The target is a tetratricopeptide repeat protein from Helicobacter pylori: GVLYQKGEGVEKDLTKAAYFYSKACDLKYGGGCGNLGVLYQKGEGVEKDLTKAAYFYSKACELKESFGCGALAVLYINGQGVEKDLTKADQYISKACKLGDQEACEVLKEK

The starting binder is a nanobody: QVQLQESGGGLVQPGGSLRLSCAASGTDLSRSRTGWYRQAPGKERELVASINMYGTLKYAESVEGRFTISRDNVKNTLYLQMNSLKPEDTAMYYCRDDYTNSWGQGTQVTVSS

Computed backbone of the complex, before any changes:
């Protein structure tokens, strides 16, 4: 929808989203941290920065958002914004599973 | 608004190959499970292949070893490489995004001798 529409209104809306997610993250709302991580990973409303994406996913994970743990694990699997590290990826997948991500649990069973 | 646009279908002889693409907008295909489903005339829509955010793949038994799903997170596009096609693969093929519960319009694959 709006995120992929052409025009300055779409980019301005994404910049506002990044600002509000940053404030939510500062207030310890893990969902805000996770969503901000996505914006940095895609370069939407902010300049693409995989290192910042990893940082904000880590904050989300610390705040018990399973998506943050899972997204950070994916970054470790692929060496994106962090040095590739499958041991750390497994640790974050385990945390995502414990926080309710059933697909993360399935990944662990297959190992 | 979420849009999933399939392409790459067509008419092909048995044993042939096709590559389907699903370009997404309004959603991030890497955030959850996404996949390809198909529906042949008179049959229910069935899962063909899917991939989740962790890269875990699922394939229908009837296509395993012949089809390969992949996802390009930069282009936000899902692919299905279909090799060794058989007449029973004839169907309308749909892209699905579980995060938004969204479907594409479909692309027809017809395998006939």
């Amino acid at each position: 929808g709006v995120l992929y529409q052409k025009g300055e209104g779409v980019e301005k809306d994404l910049t506002k989203a990044a600002y509000f997610y940053s404030k939510a993250c500062d207030l310890k709302y893990g969902g805000g941290c996770g969503n901000l991580g996505v914006l940095y990973q895609k370069g939407e409303g902010v300049e693409k920065d995989l290192t910042k994406a990893a940082y904000f996913y880590s904050k989300a994970c610390e705040l018990k958002e399973s998506f943050g743990c899972g997204a950070l694990a994916v970054l470790y699997i692929n060496g994106q914004g962090v040095e590739k590290d499958l041991t750390k990826a497994d640790q974050y997948i385990s945390k995502a599973c414990k926080l309710g991500d059933q697909e993360a649990c399935e990944v662990l069973k297959e190992k | 608004q979420v849009q999933l646009q399939e392409s790459g279908g067509g008419l092909v002889q048995p044993g042939g190959s096709l590559r389907l693409s699903c370009a997404a907008s309004g959603t991030d295909l890497s955030r959850s499970r996404t996949g390809w489903y198909r529906q042949a005339p008179g049959k229910e829509r069935e899962l063909v292949a899917s991939i989740n955010m962790y890269g875990t793949l699922k394939y229908a038994e009837s296509v395993e070893g012949r089809f390969t799903i992949s996802r390009d997170n930069v282009k936000n596009t899902l692919y299905l490489q279909m090799n060794s096609l058989k007449p029973e693969d004839t169907a309308m093929y749909y892209c699905r995004d579980d995060y938004t519960n969204s479907w594409g319009q479909g692309t027809q694959v017809t395998v006939s001798s």

The site is mostly helical. It includes a nonpolar stretch (target F67, G70, A71, V74, I93, A104 and V107), an acidic group (D101, E103 and E106), and a helix bearing N35, V38, Q41 and K42. Both chains are numbered sequentially, without an antibody scheme.

All structures and binding changes here are computed predictions, not observations. Each mutant is compared with the template, the best design up to that point.

## T56R in CDR2

Is T56R a predicted gain, a loss, or neutral for binding? Neutral. Binder T56 only grazes target V107 and E110. Arginine lies against E106 and forms a salt bridge with E110, while binder Y54 picks up target V74. The added contacts bring no clear benefit, so the template stays.

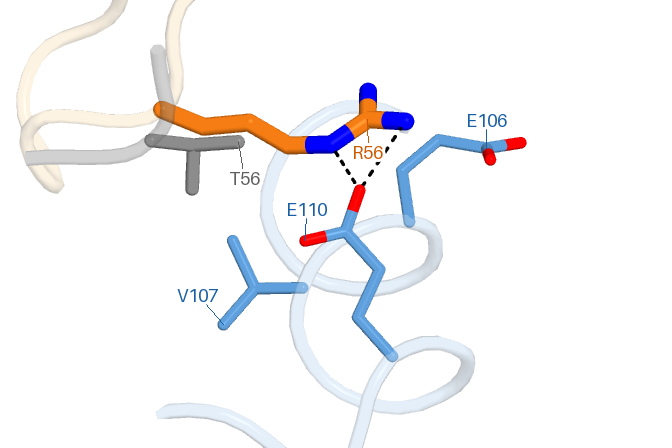
T56R beside target E106, V107 and E110, with the old side chain gray, the new one orange and target residues blue. Only one of the repeated predictions is pictured each time, with dashes for its possible hydrogen bonds; the discussion ignores those that don't recur across predictions.

## Y54N in CDR2

What is the predicted effect of Y54N on binding? Strongly negative. Binder Y54 nestles among target G70, I93, D101, E103, A104 and V107 and hydrogen-bonds to D101. With asparagine, the model finds no reliable binding arrangement. This small amide probably cannot replace the ring's broad surface.

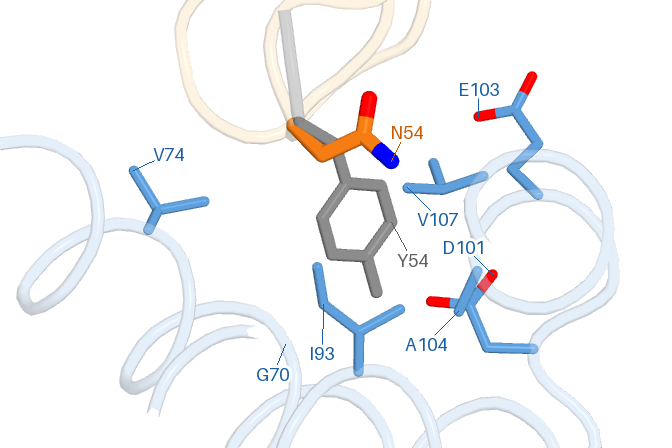
Y54N laid onto the template's pose, near target G70, I93, D101 and V107.

## Y54I in CDR2

Consider Y54I. Does it raise, lower or preserve predicted binding? It lowers it sharply, and no dependable pose emerges. Isoleucine is nonpolar, like target I93 and V107, but it is shorter than tyrosine and has no hydroxyl for D101. Hydrophobicity alone seems insufficient.

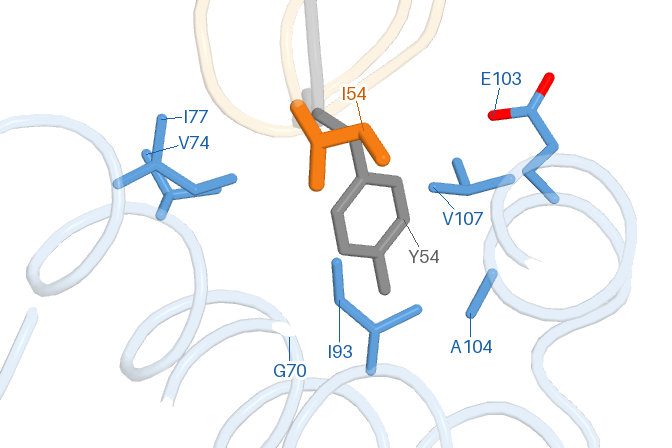
Y54I laid onto the template's pose, near target V74, I77, I93 and V107.

## T27S in CDR1

Does T27S strengthen or weaken the modelled complex? It weakens it. Neither threonine nor serine makes lasting contact with the target, although binder M53 loses its contact with target A71. The effect may be indirect, through loop shape.

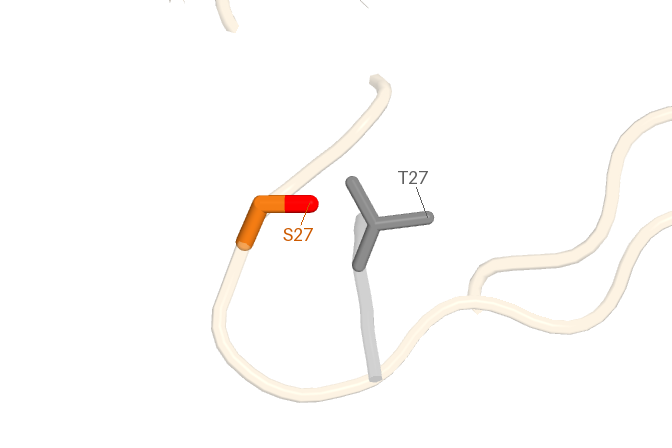
T27S, with no target residue close enough to draw.

## Y54R in CDR2

Would one expect Y54R to bind less well than the template? Yes, much weaker binding is predicted. Arginine might seem suited to target D101 and E103, yet the mutant cannot be placed with confidence. The tyrosine's largely nonpolar surroundings probably accommodate a charge poorly.

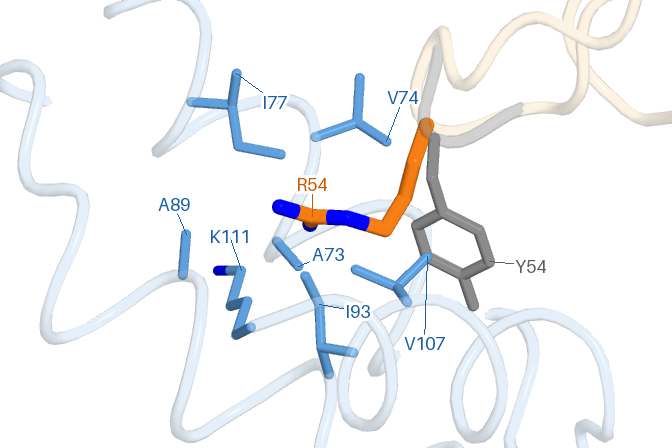
Y54R laid onto the template's pose, near target V74, I77, I93 and V107.

## G26P in CDR1

Does G26P count as a gain, a loss, or neutral in predicted binding? Neutral. Binder G26 brushes target Y4, whereas proline rests against Q5. This edge of the interface appears to tolerate a stiffer backbone without profiting from it, and the change is not kept.

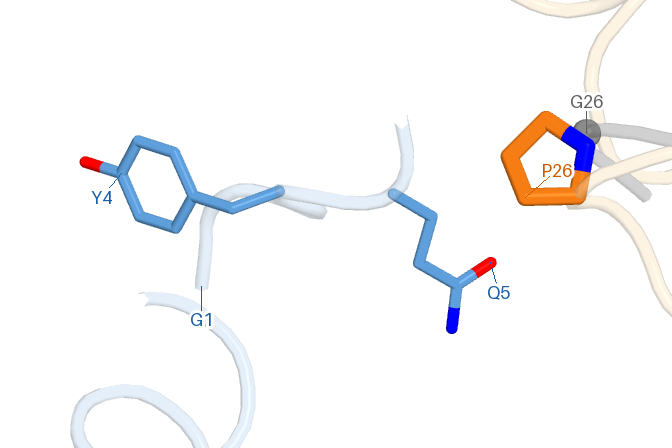
G26P beside target G1, Y4 and Q5.

## T27R in CDR1

What does T27R do to predicted binding? It greatly reduces it, leaving the pose uncertain. Binder T27 has no persistent target contact to lose, so contacts do not explain this. Since serine also does worse, threonine may help organize the loop.

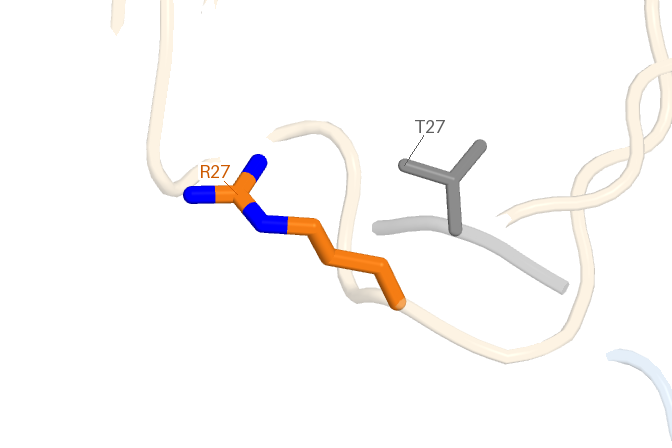
T27R, with no target residue within drawing range.

## Y54K in CDR2

Take Y54K. Does predicted binding rise, fall or hold? It falls steeply, with no trustworthy pose. Like arginine, lysine offers a positive charge to target D101 and E103, but its flexible chain is presumably a poor substitute for a flat ring against G70 and I93.

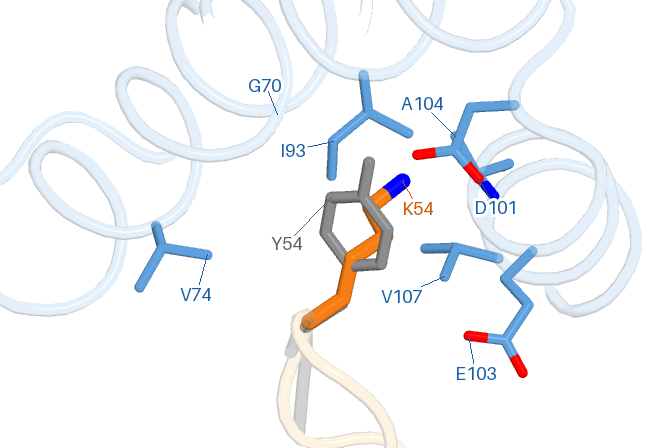
Y54K laid onto the template's pose, near target G70, I93, D101 and E103.

## Y54S in CDR2

Is the modelled complex stronger or weaker with Y54S? Far weaker, and its geometry is unresolved. Serine keeps a hydroxyl, but probably sits too close to the backbone to reach target D101 or cover the nonpolar surface.

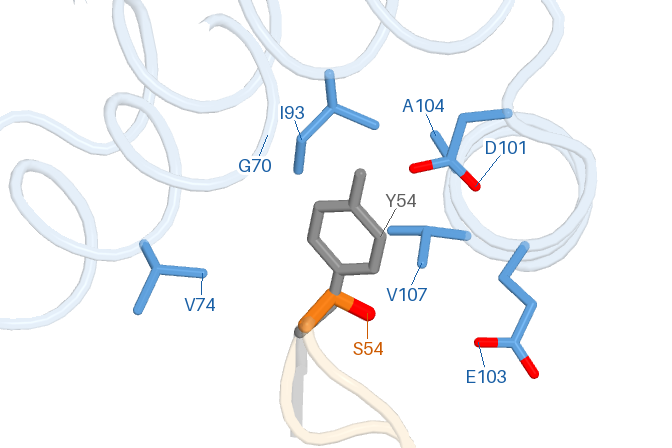
Y54S laid onto the template's pose, near target I93, D101, A104 and V107.

## S30M in CDR1

Should one anticipate poorer binding from S30M? No, better binding is predicted. Binder S30 makes no consistent contact, whereas methionine reaches target V38 and Q41. Its long nonpolar chain plausibly covers unused surface, outweighing a new approach of binder D28 to the like-charged target E44. This mutant becomes the template.

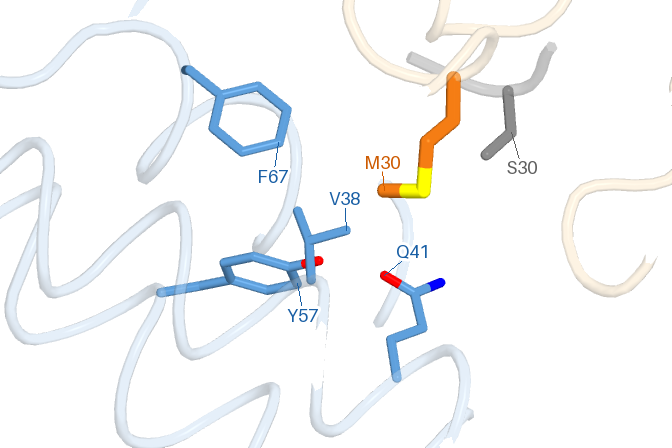
S30M beside target V38, Q41, Y57 and F67.

## R31T in CDR1

Is R31T a gain, a loss, or neutral for computed binding? A loss. Binder R31 hydrogen-bonds to target N35 and leans on F67, and threonine keeps only the F67 contact. Binder M53 also loses target A71. A new salt bridge from binder K58 to target E106 and relief of the D28–E44 repulsion do not compensate, suggesting that arginine's reach matters.

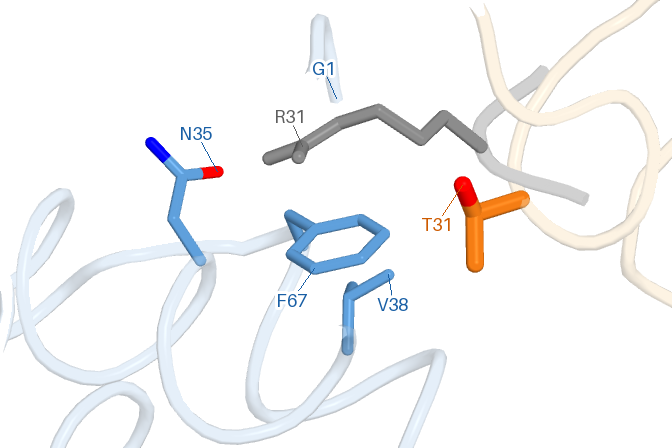
R31T beside target N35, V38 and F67.

## R33F in CDR1

What is the predicted effect of R33F on binding? Negative. Binder R33 forms a salt bridge with target E103. Phenylalanine touches that glutamate but cannot pair with its charge, which probably costs more than binder M30 gains by reaching target K42.

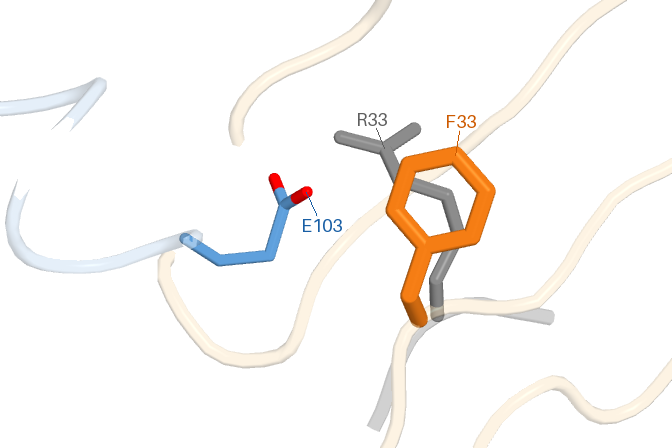
R33F beside target E103.

## Y54N with M30 present

Consider Y54N on the S30M template. Is predicted binding raised, lowered or preserved? Greatly lowered. Here binder Y54 has its earlier contacts plus target V74, and asparagine again leaves no credible pose. M30 apparently cannot make up for the missing ring.

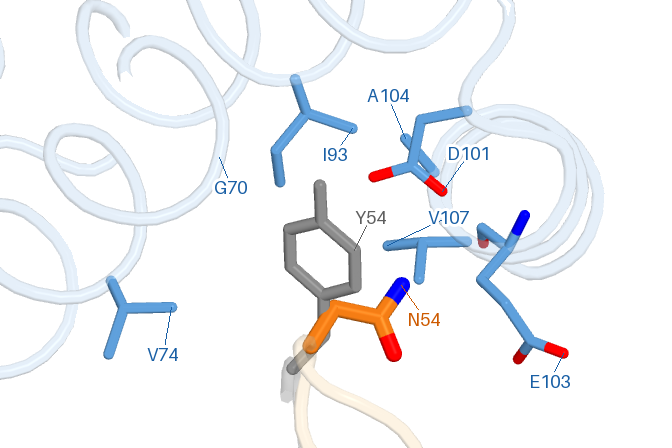
Y54N laid onto the template's pose, near target V74, I93, D101 and V107.

## R33Y in CDR1

Does R33Y strengthen or weaken the predicted complex? It weakens it. Tyrosine contacts target E103 without the salt bridge, and its hydroxyl seems no substitute for a charge. Binder M30 gains target K42, but binder Y54 loses target I93.

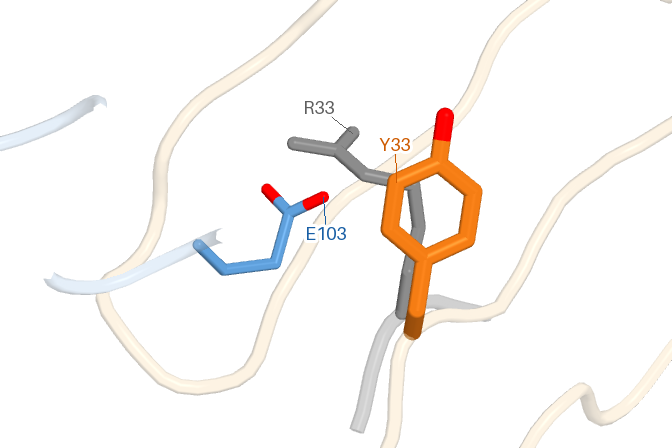
R33Y beside target E103.

## T56K in CDR2

Is T56K expected to bind less well than the template? No, comparable binding is predicted. Lysine turns threonine's glancing contacts with target V107 and E110 into fuller ones and forms a salt bridge with E110. As with arginine, the pair may be too exposed to water to add much. The template keeps T56.

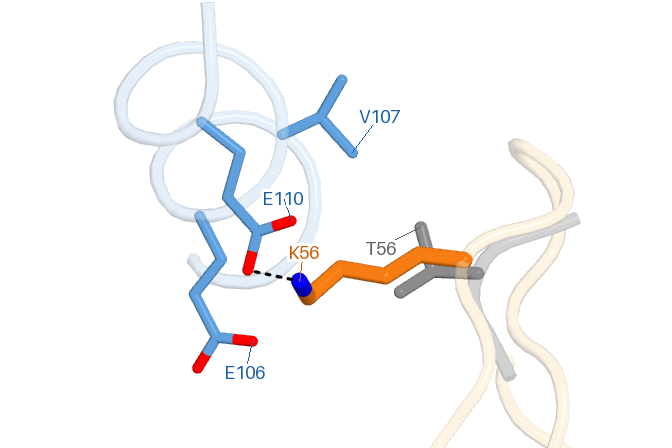
T56K beside target E106, V107 and E110.

## R33P in CDR1

Does the model make R33P a gain, a loss, or neutral for binding? A loss. Proline still touches target E103, but the salt bridge is gone. Phenylalanine, tyrosine and proline differ in shape yet all fall short, pointing to the missing charge as the likely cause.

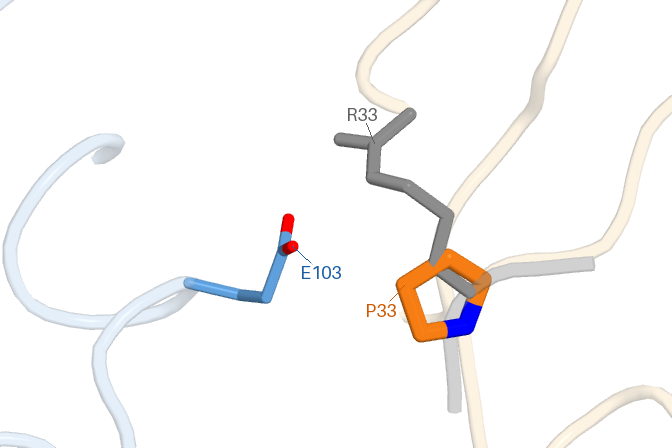
R33P beside target E103.

## N52K in CDR2

What effect is N52K predicted to have on binding? A positive one. Binder N52 touches and hydrogen-bonds to target E103. Lysine still lies along E103 and adds a salt bridge with E106. Binder M53 and Y54 gain backbone hydrogen bonds to E103, binder M30 reaches target F67, and binder D28 no longer sits near target E44.

Binder R33 loses its salt bridge with E103, so that pair is evidently dispensable in this arrangement. Lysine probably suits the acidic patch while helping the loop settle against it. The change is kept.

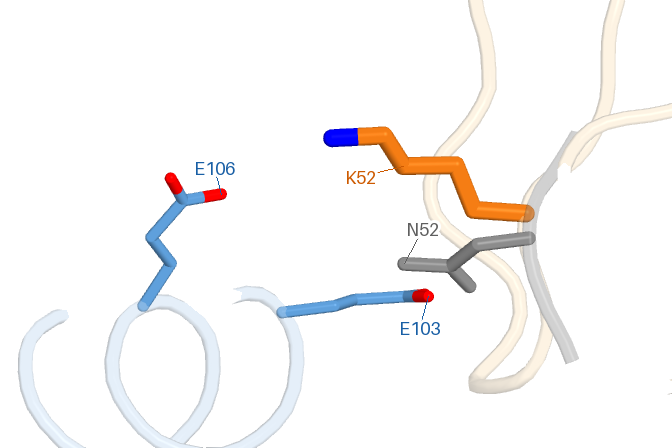
N52K beside target E103 and E106.

## The design and its target

The best design carries S30M and N52K. It has a confidently modelled interface and is predicted to bind far better than the starting nanobody.

Its sequence is: QVQLQESGGGLVQPGGSLRLSCAASGTDLMRSRTGWYRQAPGKERELVASIKMYGTLKYAESVEGRFTISRDNVKNTLYLQMNSLKPEDTAMYYCRDDYTNSWGQGTQVTVSS

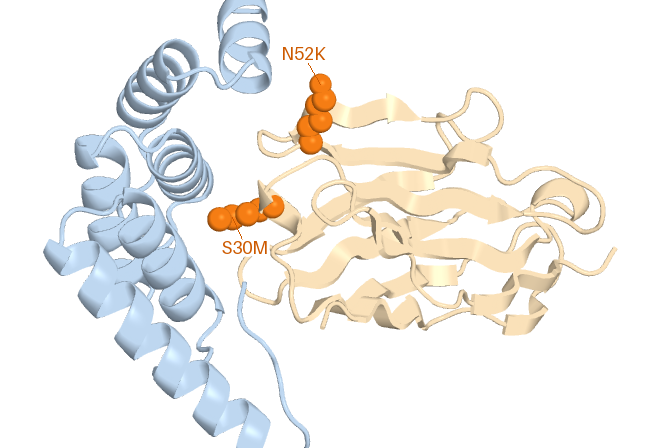
The final complex, with the target pale blue, the binder pale orange and the changed side chains as orange spheres.

The predictions favor tyrosine at binder position 54, covering the nonpolar surface around target G70, V74, I93, A104 and V107 and hydrogen-bonding to D101. Smaller, aliphatic and charged replacements all fare far worse, though other aromatics are untested. Beside it, binder M53 covers target F67, G70 and A71.

In CDR1, they favor a long nonpolar side chain at 30, against target Q41 and F67, and arginine at 31 to reach N35. Binder D28 pairs with target K42, and framework residues N73, V74 and N76 add contacts around target Q41, K42, K48 and L50.

Positive charge is favored selectively. Lysine at binder 52 helps beside target E103 and E106, while lysine or arginine at 56 makes little difference. The predictions argue against giving up Y54, shortening R31, replacing R33 with an uncharged residue while it pairs with E103, or assuming that T27 is free to change because it makes no steady contact.